The target was an HTH cro/C1-type domain-containing protein, a member of a helix-turn-helix family commonly associated with DNA binding. The site spanned helices and adjoining loops, combining a basic stretch, a hydrophobic patch and an acidic loop.

Target sequence: MIISNLAVLLAERKLKVADLVRSTGINKSTLHKLYNDESVRIDFETIDKICIALDVEVGDLLIFKKNDNNQNDKD

Starting antibody Fv: VH: QVQLVQSGAEVKKPGASVKVSCKASGYTSTIVYIHWVRQAPGQGLEWMGYIILHSGATKYNEKFKGKATMTSDTSASTAYMELSSLRSDDTAVYYCARPSDSTRALAYWGQGTTVTVSS VL: DIVMTQSPSTLSASVGDRVTITCKASQSVGKRLAWYQQKPGKAPKLLISDATSLQSGVPSRFSGSGSGTEFTLTISSLQPDDFATYFCQQVKYPSTTFGQGTKLEIK

This is the structural model for those sequences.
């Protein structure tokens, strides 16, 4: 699944979602959903604005994690 | 218009400290990165770190940890860099610089502050 | 740390010449590369961002090319105002680094 790392990136910078709203002009609801890892879609323009404002790459903002339900299945 | 104005030249003795200021104006963003860049006489540019002006969050070039301390005063729109335990090889021009809102490249530069360390 | 290596370190040229300055990164920086011009006693001036994007007010005789590990700054017809020192900078990683500089001198 894809998860949002926005909360970590903001915490590292001592920023809040409101700071990012003011800096990027992105809709507050959109950023709060992304912060809470509740987003089901995001457009390229929104990704671009966030990456510029926080000085990160897309892979720092959106992280793919495999489902690990099969934990010790070796093989 | 974005403008970065630095404090004036400093002459210091070895072992002293110095604090350079960088007043930023003309920006509209609430996330303002202020970078510090050093240039020793006849040498190239060396990145020292950055501070986010209103949050105070910092990132240092590891080479300058323990030498440089970056702080900010959000109400004055001013970033500071303090250099401690000065040595003659700390003699340099110290620039502050800022990216634009659309690129990571340093679009705006202060005029530079010359710090001279001599006995 | 990403080491940025410029070549040549010094270049002598005449007005009207085409000059080329190369910057090599020790690992890929994609297109996250900037070029700066600096004249004695002045702050650096941003010329090019993202390897190829010319900044507003920079003459069109300046151009940038490259991606990954190798980048080039070209001045198609050298003017008297172009004698300066030029720096590249990788901006892919937060711990950004500059090349050592190329001094462009009048022949």
């Amino acid at each position: 699944m894809i998860i949002s790392n926005l909360a970590v990136l903001l915490a590292e910078r001592k920023l809040k979602v409101a700071d990012l709203v003011r800096s990027t002009g992105i809709n507050k609801s959109t950023l709060h959903k992304l912060y809470n890892d509740e987003s089901v879609r995001i457009d390229f323009e929104t990704i671009d604005k966030i990456c510029i404002a926080l000085d990160v790459e897309v892979g720092d903002l959106l992280i793919f994690k495999k489902n690990d339900n099969n934990q010790n299945d070796k093989d | 218009q974005v403008q970065l104005v630095q404090s004036g030249a400093e002459v210091k003795k070895p072992g002293a400290s110095v604090k350079v200021s960088c007043k930023a104006s003309g920006y509209t963003s609430t996330i303002v990165y202020i970078h510090w860049v050093r240039q020793a006489p006849g040498q190239g540019l060396e990145w020292m770190g950055y501070i986010i002006l209103h949050s105070g969050a910092t990132k240092y070039n590891e080479k300058f940890k323990g030498k440089a301390t970056m702080t900010s005063d959000t109400s004055a729109s001013t970033a500071y860099m303090e250099l401690s335990s000065l040595r003659s090889d700390d003699t340099a021009v110290y620039y502050c610089a800022r990216p634009s809102d659309s690129t990571r490249a340093l679009a705006y530069w202060g005029q530079g502050t010359t710090v001279t360390v001599s006995s | 740390d990403i080491v940025m290596t410029q070549s040549p370190s010094t270049l002598s040229a005449s007005v009207g010449d085409r000059v080329t300055i190369t910057c090599k990164a020790s690992q890929s920086v994609g297109k996250r590369l900037a070029w700066y011009q600096q004249k004695p006693g002045k702050a650096p001036k941003l010329l090019i961002s993202d390897a190829t994007s010319l900044q507003s007010g920079v003459p069109s005789r300046f151009s940038g090319s490259g991606s990954g590990t190798e980048f080039t700054l070209t001045i198609s017809s050298l003017q008297p105002d172009d004698f300066a020192t030029y720096f590249c900078q990788q901006v892919k990683y937060p711990s950004t680094t500059f090349g050592q500089g190329t001094k462009l001198e009048i022949k």

All structures and effects described here were predicted by computation, and none was tested in the laboratory. Numbering is sequential along each chain; antibody residues are marked heavy or light, and unmarked residues belong to the target.

In the first round, heavy Tyr33→Arg (CDR-H1) with heavy Ser102→Phe (CDR-H3) left predicted binding about the same, and the starting design remained the current lead. The arginine kept the tyrosine's hydrogen bonds to the backbone of Ala53 and Leu54, but replaced a hydrogen bond to Arg13 with a close approach of like charges. Heavy residue 102 only grazed target Ile52 in either form. The preserved backbone bonds may explain the tolerance.

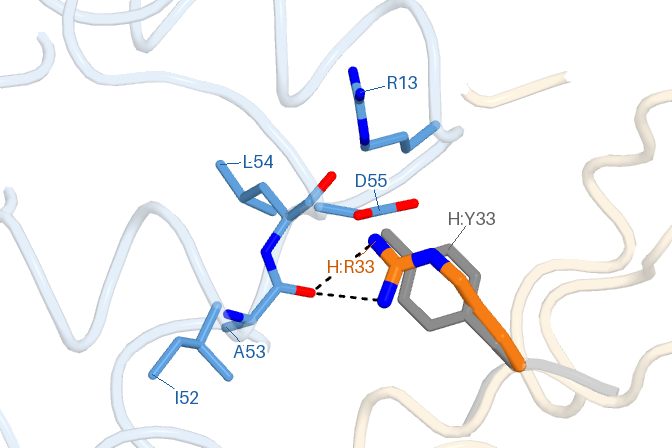
Heavy Tyr33→Arg, with the old side chain in gray, the new in orange, and target residues including Arg13, Ala53 and Leu54 in blue. Throughout, dashed lines are the polar contacts of just the one model drawn; a bond that most other predictions lack is treated as absent in the text.

Heavy Ser55→Arg (CDR-H2) was predicted to impair binding severely. The serine had hydrogen-bonded to the backbone of Arg13 and rested against Lys14. The variant could not be placed reliably, but a long cation plausibly fitted poorly against this basic stretch.

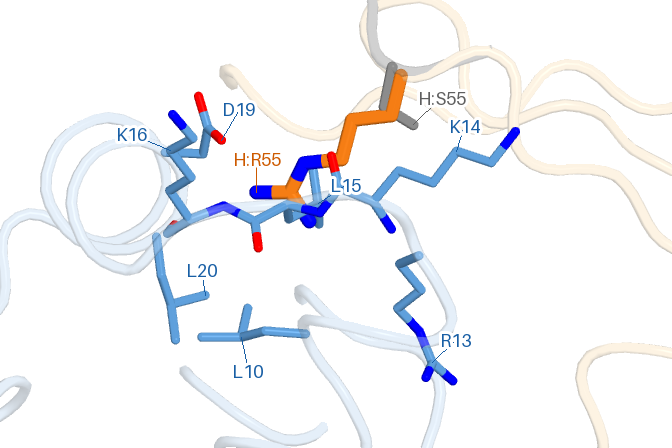
Heavy Ser55→Arg, overlaid on the earlier pose, near Arg13, Lys14 and Leu15.

Heavy Tyr33→Glu with heavy His54→Gly (CDR-H2) greatly underperformed in silico, yielding no dependable model of the complex. The tyrosine had lain against Asp55, whereas the histidine had only brushed Leu15 and Asp19. A carboxylate beside Asp55 or a loop loosened by glycine could have been responsible.

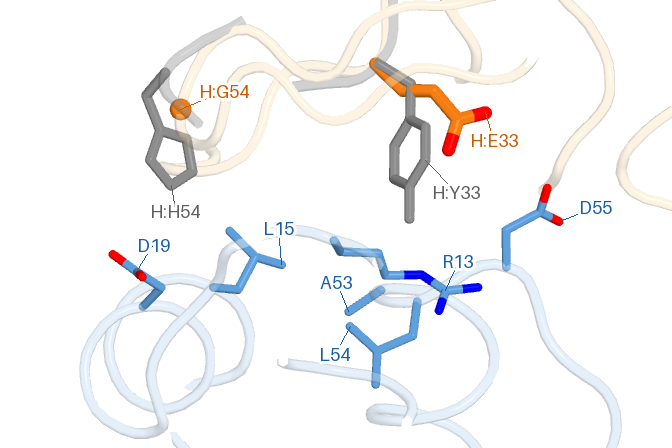
Heavy Tyr33→Glu and heavy His54→Gly, overlaid on the earlier pose, near Leu15, Asp19 and Asp55.

Heavy Ile52→Gln (CDR-H2) was expected to reduce affinity sharply. The isoleucine had packed against Arg13, and the variant's binding mode was uncertain. A flexible amide probably made a poor replacement for that branched, nonpolar surface.

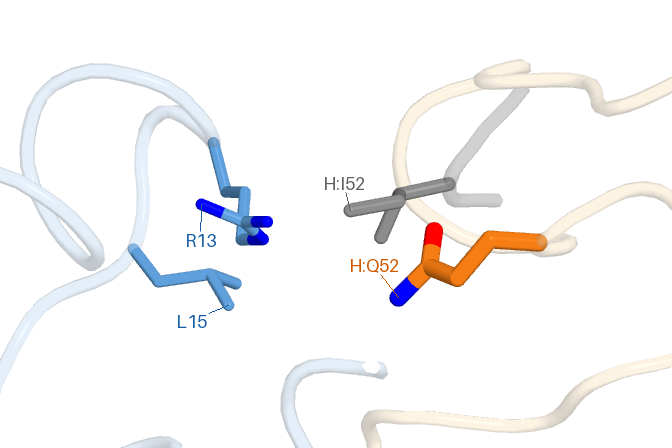
Heavy Ile52→Gln beside Arg13 and Leu15.

Heavy Ile31→Arg (CDR-H1) was far inferior by the score and likewise gave no trustworthy structure. The isoleucine had nestled against Leu15, Leu20 and Ser23, a largely hydrophobic patch where burying a charge would presumably be costly.

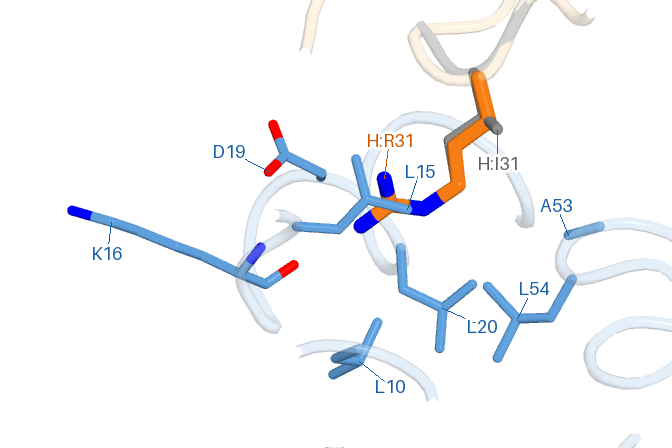
Heavy Ile31→Arg, overlaid on the earlier pose, near Leu15, Asp19 and Leu20.

The variant combining light Gly30→Asn (CDR-L1) and light Thr96→Lys (CDR-L3) was predicted to bind much more tightly and became the current lead. Neither original residue had contacted the target consistently. The lysine now formed a salt bridge with Asp55, while the asparagine merely skimmed Glu57. Heavy Tyr50 also gained a hydrogen bond to Asp55 and light Lys92 settled against Glu57, although heavy Thr30 and heavy Tyr33 lost hydrogen bonds. Fuller pairing with the acidic loop was a likely explanation, but this round did not separate the two substitutions.

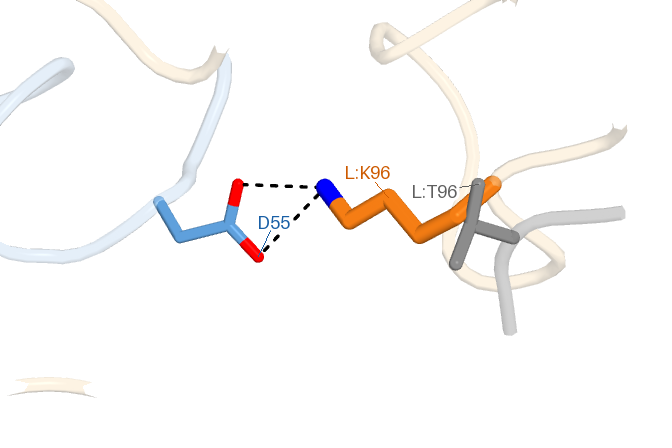
Light Thr96→Lys beside Asp55.

Heavy Tyr50→Arg (CDR-H2) performed on a par with the new lead in silico and was not kept. The hydrogen bond to Asp55 disappeared, and the arginine lay near the similarly charged Arg13. The contacts did not explain why this cost so little, unless that bond was dispensable.

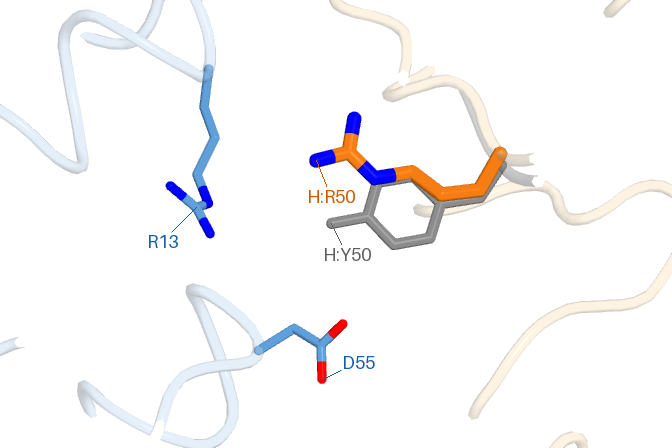
Heavy Tyr50→Arg with Arg13 and Asp55.

Light Lys96→Leu was expected to reduce affinity greatly. Leucine made no lasting contact with the target, so the salt bridge to Asp55 vanished, as did the hydrogen bond from heavy Tyr50. Because light Asn30 remained, this comparison isolated the lysine as an important contributor, most likely through its charge.

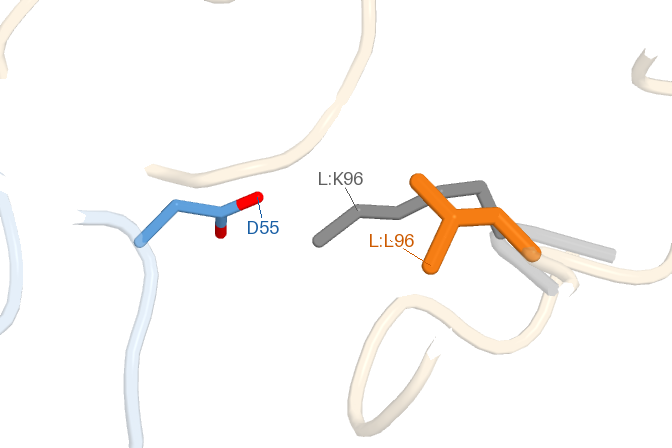
Light Lys96→Leu beside Asp55.

Heavy Ser29→Leu (CDR-H1) with heavy Ala57→Glu (CDR-H2) was predicted to impair binding. Leucine could not maintain the serine's hydrogen bond to Ser23. The glutamate retained the alanine's packing against Arg13 and formed a salt bridge with Lys14, but heavy Arg104 lost its bridge to Asp55. The new ion pair apparently did not offset these losses.

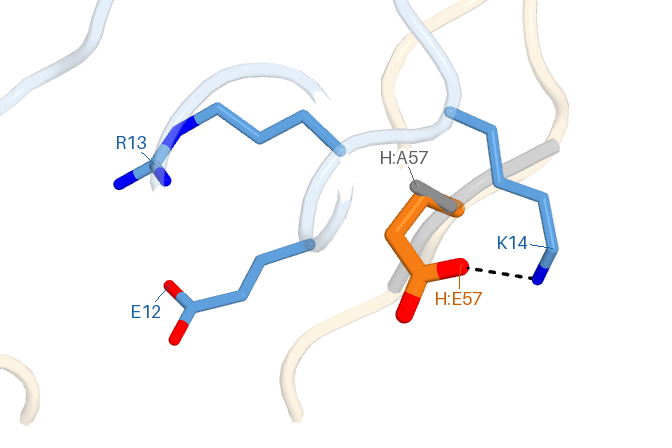
Heavy Ala57→Glu near Glu12, Arg13 and Lys14.

Heavy Ala57→Arg with light Lys92→His (CDR-L3) underperformed by a wide margin in silico. The arginine hydrogen-bonded to the backbone of Glu12, but brought its charge close to Arg13 and gave up the alanine's contact with Lys14. The histidine scarcely reached Glu57, against which the lysine had packed. Either change could have contributed.

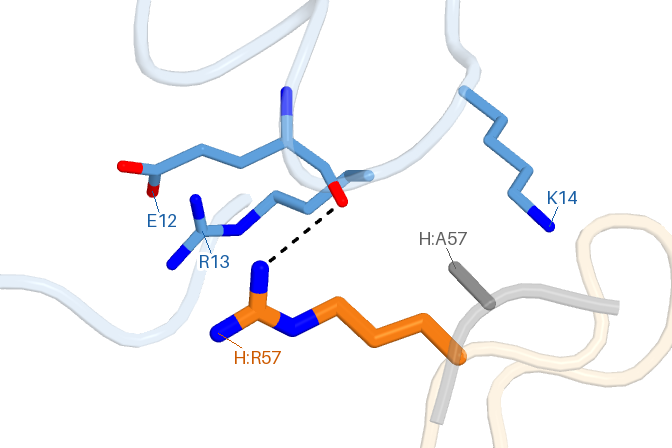
Heavy Ala57→Arg near Glu12, Arg13 and Lys14.

Heavy Tyr50→Lys with heavy Ser102→Thr left expected affinity essentially unchanged, and the current lead stood. A salt bridge replaced the hydrogen bond to Asp55, while heavy residue 102 stayed at the fringe of target Ile52. With light Lys96 and heavy Arg104 already paired to Asp55, another cation may have had little to add.

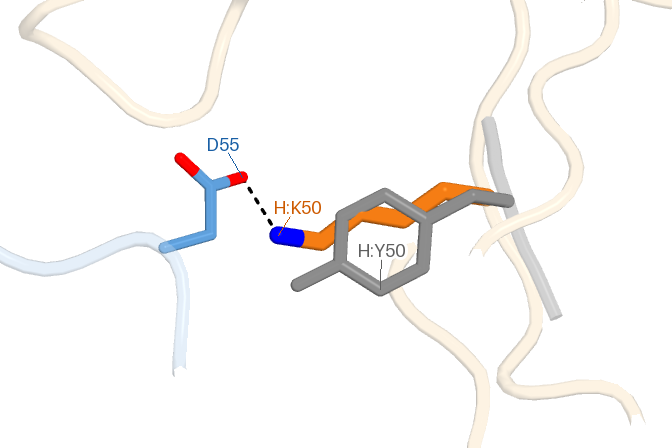
Heavy Tyr50→Lys beside Asp55.

Heavy Arg104→Lys (CDR-H3) was predicted to improve binding and was carried forward. Lysine preserved the salt bridges to Asp55 and Glu57 and the hydrogen bond to the backbone of Val56. The gains lay elsewhere: heavy Tyr33 packed against Leu54 and recovered its backbone hydrogen bond there, and light Arg32 packed against Glu57. The smaller charged group may have let these residues settle closer.

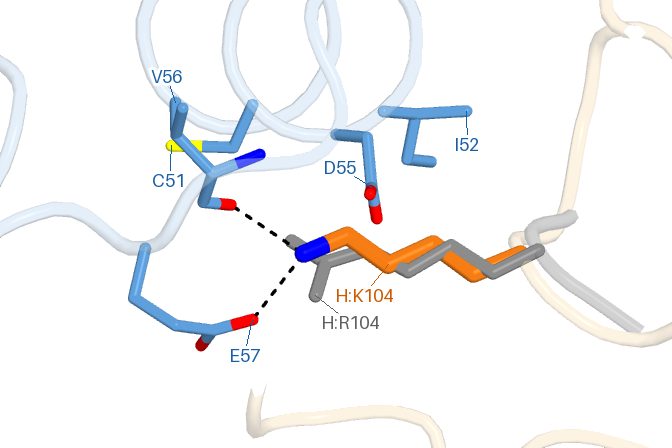
Heavy Arg104→Lys with Asp55, Val56 and Glu57.

Heavy Ser55→Thr was comparable to this lead by the score and was not adopted. Threonine kept the hydrogen bond to the Arg13 backbone and the contact with Lys14, adding another with Leu15. Set beside the earlier arginine, it suggested that a small hydroxyl side chain suited this position.

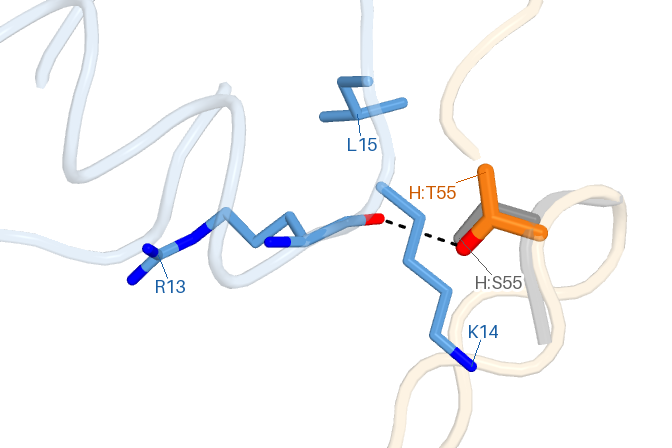
Heavy Ser55→Thr with Arg13, Lys14 and Leu15.

The variant with heavy Ile52→Gln and heavy Lys104→Ile was predicted to bind far more weakly. The glutamine made only glancing contact with Arg13 and Leu15. The new isoleucine leaned on target Ile52, but forfeited both salt bridges and the bond to Val56, although heavy Lys59 gained a bridge to Asp55. Since the glutamine had already been damaging alone, the cost of removing the lysine remained unclear.

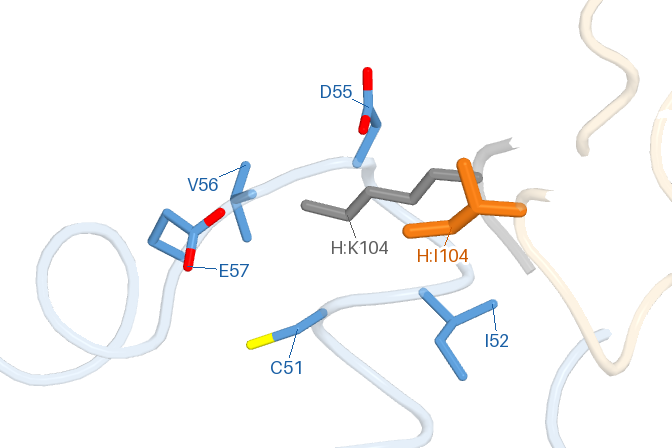
Heavy Lys104→Ile near target Ile52, Asp55, Val56 and Glu57.

Light Arg32→Lys (CDR-L1) with light Lys92→Arg was inferior by the score. Light residue 32 lost its salt bridge and packing with Glu57, while light residue 92 acquired a bridge to it. Net charge was unchanged, which suggested that the reach and placement of each cation mattered.

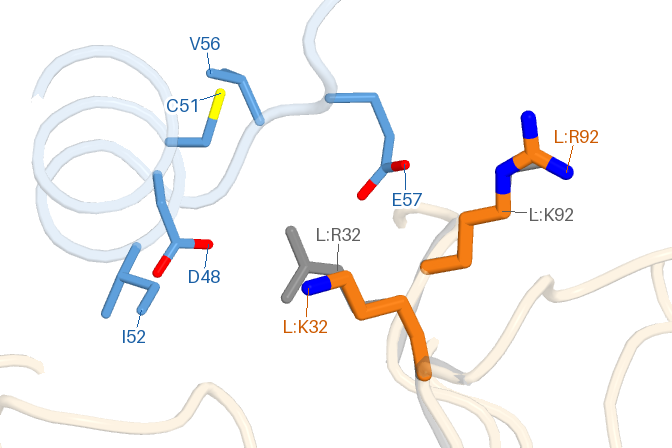
Light Arg32→Lys and light Lys92→Arg near Asp48 and Glu57.

The best design overall carried light Gly30→Asn, light Thr96→Lys and heavy Arg104→Lys. It far outperformed the starting design in silico, and its interface was modelled with confidence.

Final sequence: VH: QVQLVQSGAEVKKPGASVKVSCKASGYTSTIVYIHWVRQAPGQGLEWMGYIILHSGATKYNEKFKGKATMTSDTSASTAYMELSSLRSDDTAVYYCARPSDSTKALAYWGQGTTVTVSS VL: DIVMTQSPSTLSASVGDRVTITCKASQSVNKRLAWYQQKPGKAPKLLISDATSLQSGVPSRFSGSGSGTEFTLTISSLQPDDFATYFCQQVKYPSKTFGQGTKLEIK

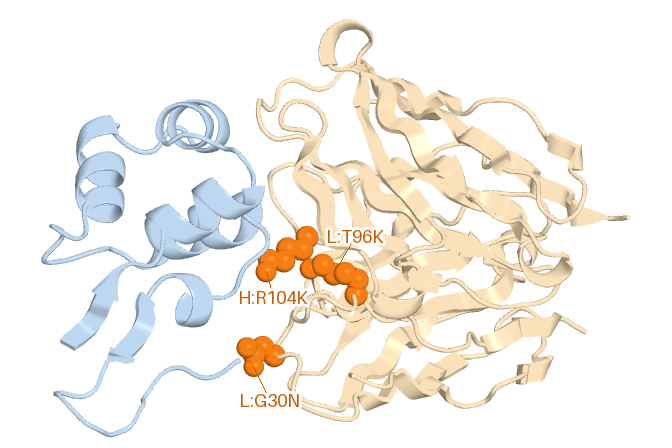
The final complex, with the target in pale blue, the binder in pale orange and side chains differing from the start as orange spheres.

Taken together, the predictions favored well-placed cations facing the acidic loop: lysine at light 96 for Asp55, lysine over arginine at heavy 104 for Asp55 and Glu57, and, less certainly, arginine at light 32 with lysine at light 92. They also favored nonpolar isoleucines at heavy 31, against Leu15 and Leu20, and at heavy 52, against Arg13. A small hydroxyl residue suited heavy 55, and heavy 33 appeared to need a hydrogen-bond donor able to reach the backbone of Ala53 and Leu54. Heavy 50 and 102 tolerated the changes tried without benefit. The models disfavored arginine at heavy 31 or 55, glutamine at heavy 52 and loss of the charge at light 96. Glutamate at heavy 33 and either charge at heavy 57 also fared poorly, although only paired substitutions tested them.